User: The target is an Hpt domain-containing protein from Devosia sp.

Target sequence: MVSQVLRKSEKTEERPAQRPIDMVHLSRQSLGDPGLEEEILRMFDQLAAAYVGRLRGAVKDDDTLLSLHSLKGASAGVGARAIASLTSEAEAEFRLEGKLSGERLADISMAVEEVRTYISELLGD

Starting nanobody, numbered sequentially: QVQLQESGGGLVQAGGSLRLSCAASGTISYNEIMGWYRQAPGKEREFVATIDYAGIAIYADSVKGRFTISRDNAKNTVYLQMNSLKPEDTAVYYCAVLSGDSDDGYHFTLYWGQGTQVTVSS

This is the structural model for those sequences.
Amino acid sequence: MVSQVLRKSEKTEERPAQRPIDMVHLSRQSLGDPGLEEEILRMFDQLAAAYVGRLRGAVKDDDTLLSLHSLKGASAGVGARAIASLTSEAEAEFRLEGKLSGERLADISMAVEEVRTYISELLGD
Amino acid sequence: QVQLQESGGGLVQAGGSLRLSCAASGTISYNEIMGWYRQAPGKEREFVATIDYAGIAIYADSVKGRFTISRDNAKNTVYLQMNSLKPEDTAVYYCAVLSGDSDDGYHFTLYWGQGTQVTVSS
Repeated sequence: MVSQVLRKSEKTEERPAQRPIDMVHLSRQSLGDPGLEEEILRMFDQLAAAYVGRLRGAVKDDDTLLSLHSLKGASAGVGARAIASLTSEAEAEFRLEGKLSGERLADISMAVEEVRTYISELLGD
Repeated sequence: QVQLQESGGGLVQAGGSLRLSCAASGTISYNEIMGWYRQAPGKEREFVATIDYAGIAIYADSVKGRFTISRDNAKNTVYLQMNSLKPEDTAVYYCAVLSGDSDDGYHFTLYWGQGTQVTVSS
């Protein structure tokens, strides 16, 4: 979902390619400070990798739930909406069925890698 | 709306310790991640540590083994215990809280404190 901050009465056709991170949302969270935006993105890159790693190695149900919940919150905060949606669905299913399917984990992992690649390219790494 | 109040900064000699606190007040809905960032003079703000509401902590490499983040959920307060302080730890330390503030499932807000100064003298 792309948030539009445009003139109130115009119907505009500008529709850039969807990005893995909602940069309008991120700019609002960082008060428009590009240096802070960069630090938030670097934080998310570290957190997302750590949480996916924990999901892959989780043995206990509590570890799985904590990792899903944390990845969901961090993703929502930076505007990584696909990850937030996938982790929310996985968390709900885990609470109901007690397992995280390999398909769910693969989908989450792919979405995280897409965002991490985007961050790496944006920051010139 | 969430308001953050930091405390515990000050002047300390290298090798010393400080404990920062940040109390969150106001309406906090769910899915909180609390943390600390810092900004040294002439540098950009950088990540220090975060902790989710269930206690999973993530640290920047530069502080691992020296800093410990913790939280008291009953008080909505996050702490940063800083040991073995170095002059390069000198910065303004900012509390940050990621909180859900609507029931749509995708609307989260990141709140910032005003910062507390930590100065480590050699």

All structures and effects on binding here are computed predictions, not measurements.

For the first step, rate the binder mutations I33Y, T50V, I56E and Y106L together as positive, negative or null for affinity.

Expert: Negative, most likely. In the parent, the best design so far, Ile33, Thr50 and Ile56 rest against target Ala74, Met43 and Arg54 respectively, while Tyr106 grazes target Arg81. The variant cannot be placed reliably, and no single mutation can be blamed.

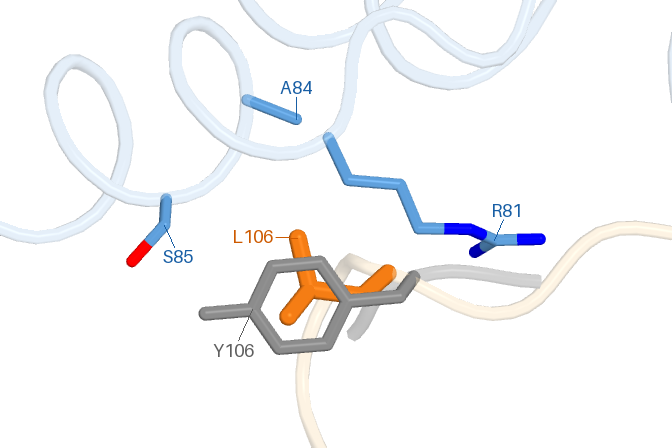
Y106L near target Arg81, Ala84 and Ser85, with the old side chain gray, the new one orange and target residues blue. Each close-up shows one of several predicted models, with close polar atoms joined by dashes; some don't hold up in repeat predictions, and the text doesn't count them.

User: Following Y53Q and I58E, how does binding compare with the parent's?

Expert: It is predicted to be worse. Binder Tyr53 has no stable contact, but Ile58 lies against target Leu47. A charge beside that leucine may be costly, though the variant's pose is uncertain and neither mutation is isolated.

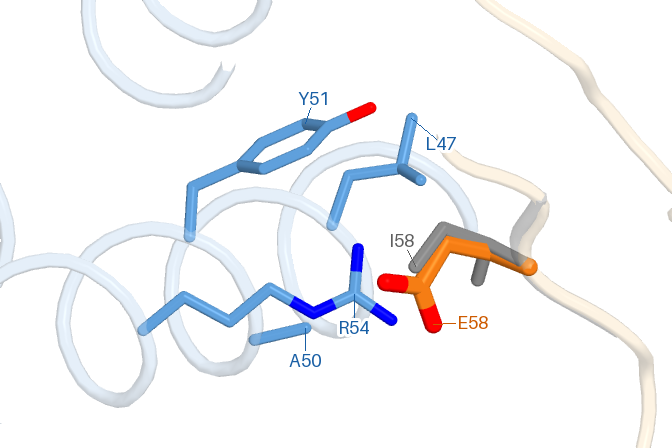
I58E overlaid on the parent's pose, with target Leu47, Ala50, Tyr51 and Arg54.

User: Consider F108T. Does it raise, lower or preserve binding?

Expert: It likely preserves it, so the parent stays. Binder Phe108 packs against target Ala76; threonine instead makes a backbone hydrogen bond to target Gln29 and bonds to the backbone of Gly77. Polar contacts may offset the lost packing.

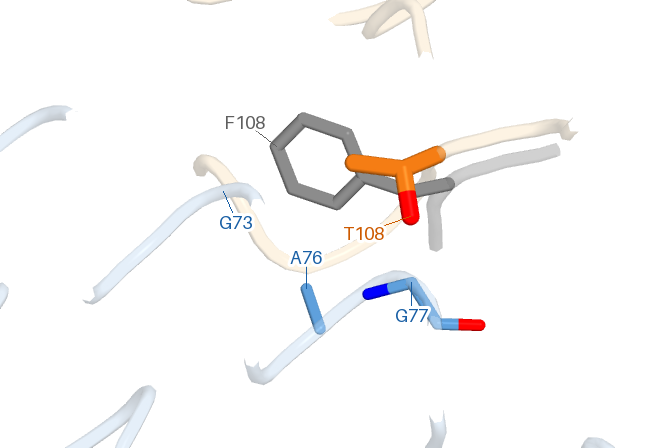
F108T with target Gly73, Ala76 and Gly77.

User: How does D52N change affinity?

Expert: It is predicted to lower it. Binder Asp52 only brushes target Tyr51 and Ser70, yet its neutral counterpart yields no dependable pose. The charge may matter, but these faint contacts do not explain the loss.

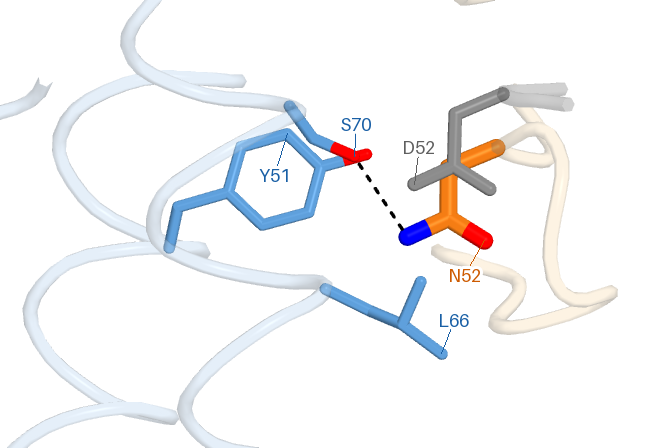
D52N with target Tyr51, Leu66 and Ser70.

User: Is I56F positive, negative or null for affinity?

Expert: Positive, by prediction, and it enters the parent. In the binder's CDR2 loop, Ile56 meets target Arg54, whereas phenylalanine also reaches Ala50 and Tyr51. Covering more of that helix plausibly helps.

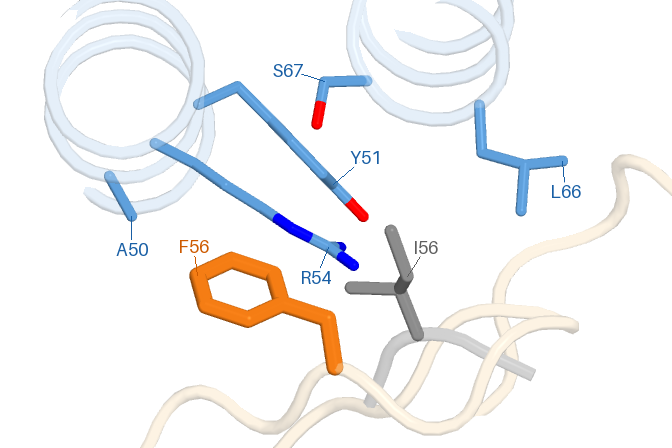
I56F with target Ala50, Tyr51 and Arg54.

User: With I33L, how does the binder compare with the parent?

Expert: It is expected to bind better, and the mutation is kept. In CDR1, Ile33 skims target Tyr51, Ser70 and Ala74; leucine settles against target Leu47, perhaps because it branches farther from the backbone. Binder Glu32 and Phe56 gain packing with target Gly73 and Leu47 respectively, while binder Asn31 loses it with target His69.

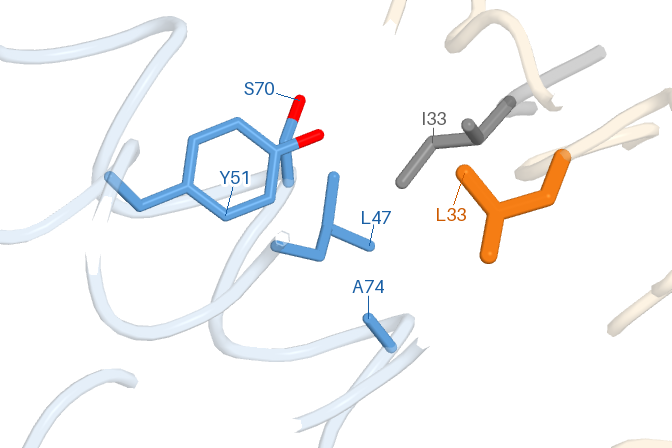
I33L with target Leu47, Tyr51, Ser70 and Ala74.

User: Do I58V and T109K together raise, lower or preserve binding?

Expert: They lower it, as modelled. Binder Ile58 spans target Met43, Gln46 and Leu47, but the shorter valine retains only Gln46. Binder position 109 hardly reaches target Gln29 either way. Lost hydrophobic contact is a plausible cause, though the lysine may contribute.

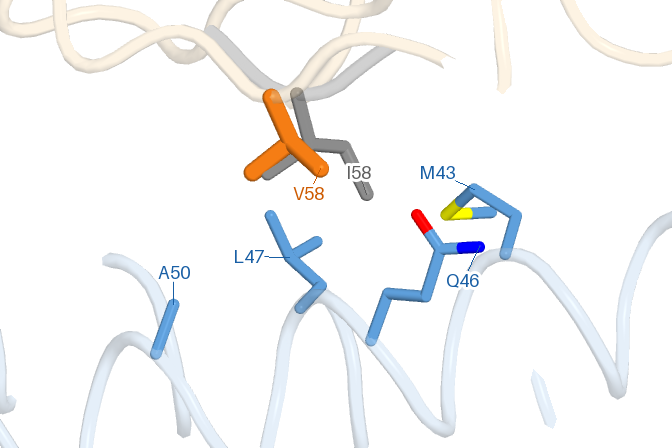
I58V with target Met43, Gln46, Leu47 and Ala50.

User: What does F56L do to affinity?

Expert: Predicted affinity is about unchanged, and the parent keeps Phe56. The ring covers target Leu47, Ala50 and Arg54, while leucine covers Ala50 and Tyr51. An aromatic side chain seems dispensable here.

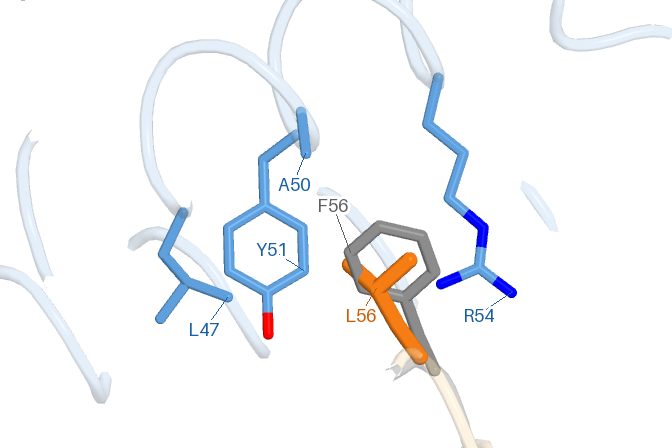
F56L with target Leu47, Ala50, Tyr51 and Arg54.

User: Rate Y30H, I58K, F108L and L110A together.

Expert: Strongly negative, by prediction. In the parent, Tyr30 meets target His69; Ile58 meets target Met43, Gln46 and Leu47; Phe108 meets target Gly73 and Ala76; and Leu110 meets target Ile40. The variant has no trustworthy pose. Shrinking side chains while adding charge at a hydrophobic patch could explain this, but their shares are unknown.

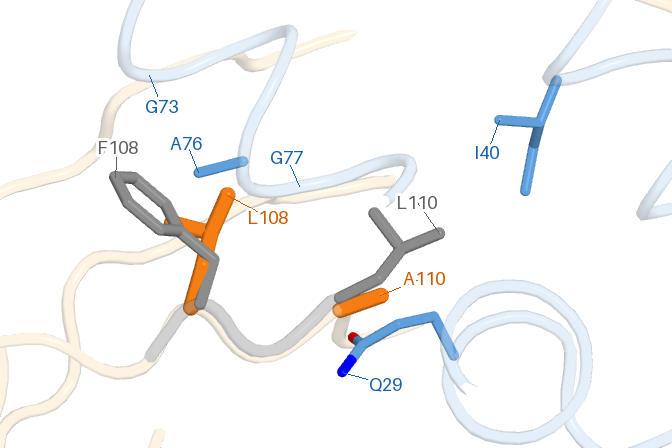
F108L and L110A overlaid on the parent's pose, with target Gln29, Ile40, Gly73 and Ala76.

User: Following F108Y and L110F, how does binding compare?

Expert: It is computed to be better, and both join the parent. These CDR3 positions keep their backbone hydrogen bonds to target Gln29, and Tyr108 still covers target Gly73 and Ala76. Phe110 retains target Ile40 and adds packing with Gln29, Gly77 and Val78, while binder Leu33 gains target Met43. Fuller packing may be responsible, though neither mutation is tested alone.

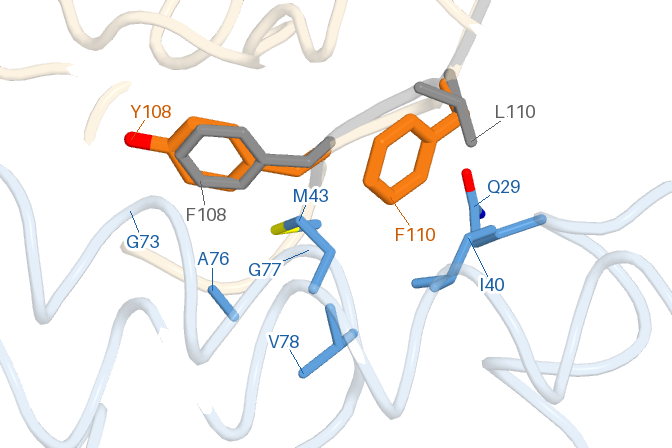
F108Y and L110F with target Gln29, Ile40, Gly73, Ala76, Gly77 and Val78.

User: Consider T50I. Does it raise, lower or preserve binding?

Expert: It lowers predicted binding. Both side chains sit against target Met43, so the contacts leave this unexplained. Extra hydrophobicity does not automatically help, even beside methionine.

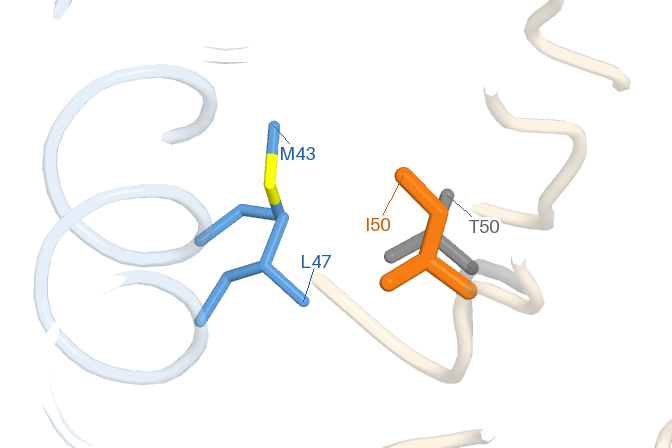
T50I with target Met43 and Leu47.

User: How does A54S change affinity?

Expert: Little change is expected, so the parent stands. Binder Ala54 nestles against target Leu66, while the more polar serine only grazes Leu66 and Arg54. That small packing contact appears expendable.

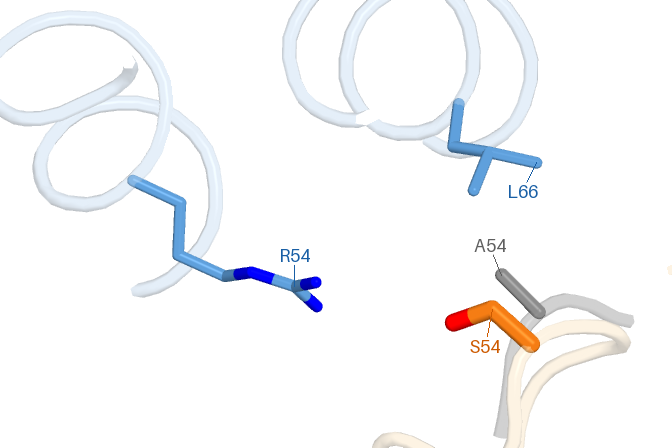
A54S with target Arg54 and Leu66.

User: Rate Y30W as positive, negative or null.

Expert: Null, most likely, and it is not kept. Either CDR1 ring lies against target His69. Tryptophan adds a hydrogen bond to it, which may merely replace one with water.

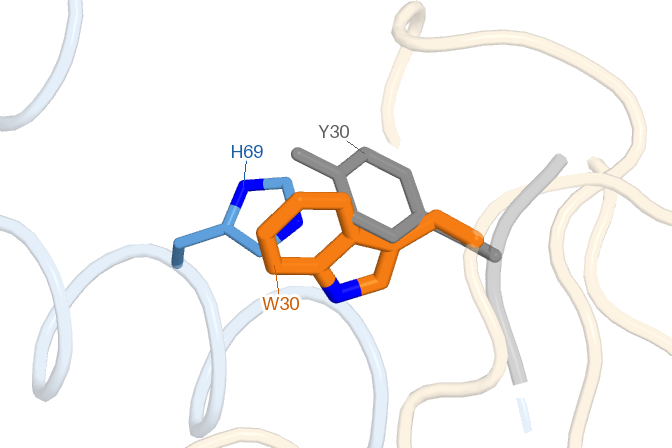
Y30W with target His69.

User: After Y106P, how does the binder compare with the parent?

Expert: It is predicted to bind comparably, so Tyr106 stays. Tyrosine skims target Ala76, Arg81 and Ser85, and proline only Ala76, suggesting there is little to lose. Binder Glu32 gains packing and a hydrogen bond with target Ser70, without evident benefit.

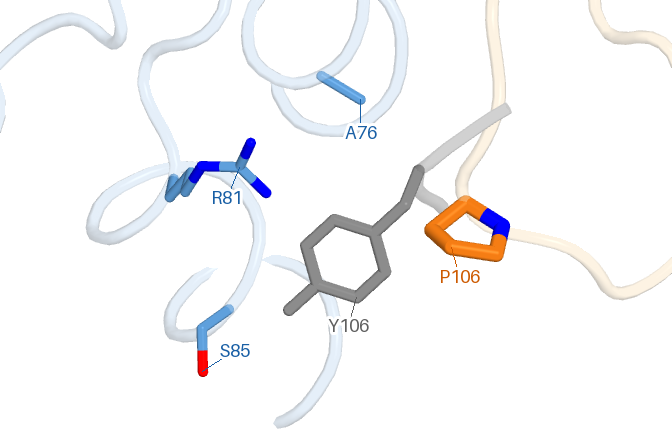
Y106P with target Ala76, Arg81 and Ser85.

User: Does F56T raise, lower or preserve binding?

Expert: It preserves it, as modelled, and the parent is unchanged. Binder Phe56 covers target Leu47, Ala50, Tyr51 and Arg54. Threonine keeps only Arg54 but hydrogen-bonds to it, which may compensate. Elsewhere, binder Glu32 and Phe47 gain target Ser70 and Glu39 respectively, and binder Phe110 loses target Val78.

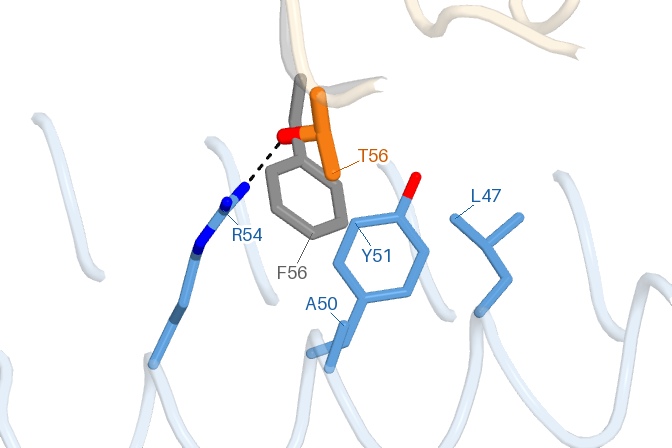
F56T with target Leu47, Ala50, Tyr51 and Arg54.

User: How does a step combining E32N, A54S, F56L and H107E change affinity?

Expert: It is predicted to raise it, and all four are carried forward. Binder Ser54 trades packing with target Leu66 for a hydrogen bond to Arg54, and Leu56 holds target Ala50, Tyr51 and Arg54 but not Leu47. Binder position 32 loses target Gly73, and 107 has no stable contact either way.

Binder Tyr30 gains target Leu66, and Asn31 bonds to the backbone of target His69. Meanwhile binder Glu46 nears the like-charged target Glu39, and binder Ile58 and Phe110 lose target Met43 and Val78 respectively. A54S and F56L each look neutral alone, so the gain may come from the other mutations or the combination.

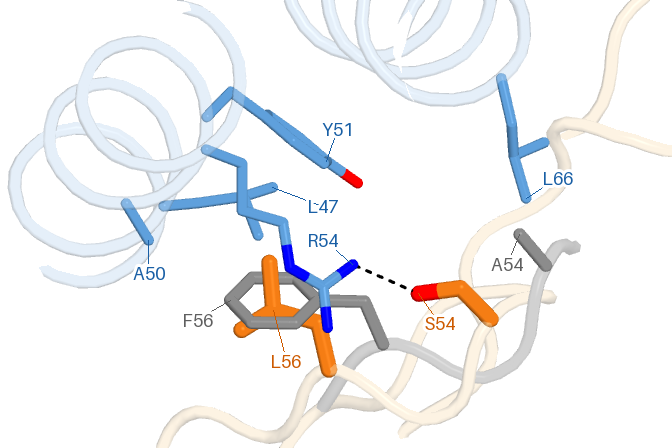
F56L and A54S with target Leu47, Ala50, Tyr51, Arg54 and Leu66.

User: Rate F110G for affinity.

Expert: Strongly negative, by prediction. Glycine keeps the backbone hydrogen bond to target Gln29 but loses the ring's packing with Gln29 and Ile40. The pose shifts: binder Tyr30, Glu46 and Leu98 lose packing with target Leu66, Glu39 and Ala74 respectively, while binder Ser54 gains target Leu66. A bulky side chain here seems to anchor the interface.

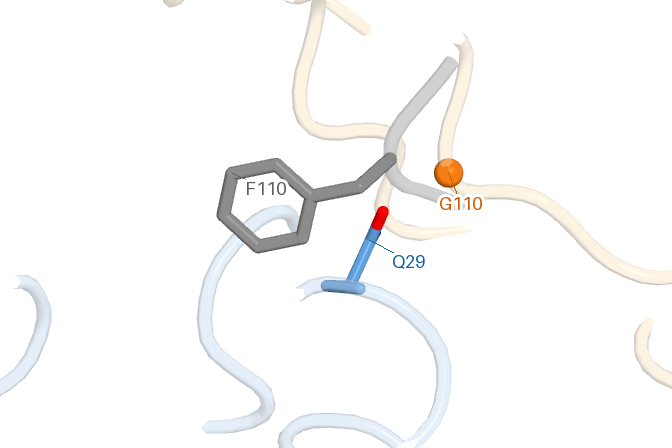
F110G with target Gln29, the parent overlaid on the new pose.

User: Which design is best overall?

Expert: The one carrying E32N, I33L, A54S, I56L, H107E, F108Y and L110F, which is predicted to bind far better than the start, in a confidently modelled pose.

Its sequence: QVQLQESGGGLVQAGGSLRLSCAASGTISYNNLMGWYRQAPGKEREFVATIDYSGLAIYADSVKGRFTISRDNAKNTVYLQMNSLKPEDTAVYYCAVLSGDSDDGYEYTFYWGQGTQVTVSS

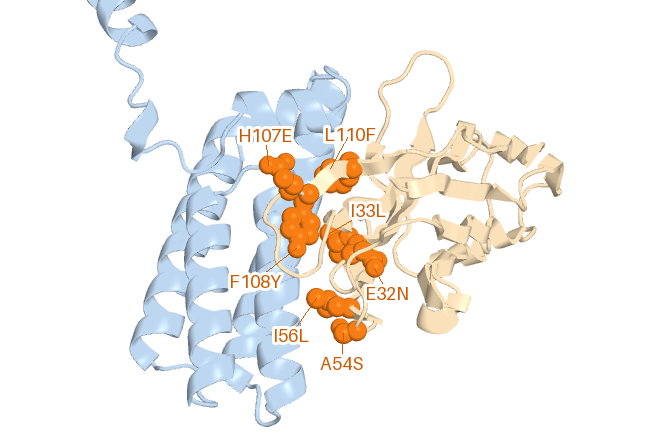
The final complex, with the target pale blue, the binder pale orange and side chains that differ from the start as orange spheres.

User: What does this target want from a binder?

Expert: The predictions favor hydrophobic packing along its helices, supported by hydrogen bonds. In CDR3, they favor a bulky nonpolar residue at 110 against target Ile40, with the backbones of 108 and 110 bonding to target Gln29. Around target Met43 and Leu47, they favor binder Leu33, Thr50 and Ile58, and beside target Tyr51, binder Asp52. Framework Tyr37, Arg45 and Trp112 cover target Leu36, though no step tests them.

Binder position 56, facing target Arg54, accepts phenylalanine, leucine or threonine, and 30, 54, 106 and 108 tolerate the single mutations tried. The predictions argue against stripping the side chain from 110, or placing isoleucine at 50 or asparagine at 52. Charging or shortening Ile58 also looks unfavorable, though that evidence comes only from combined mutations.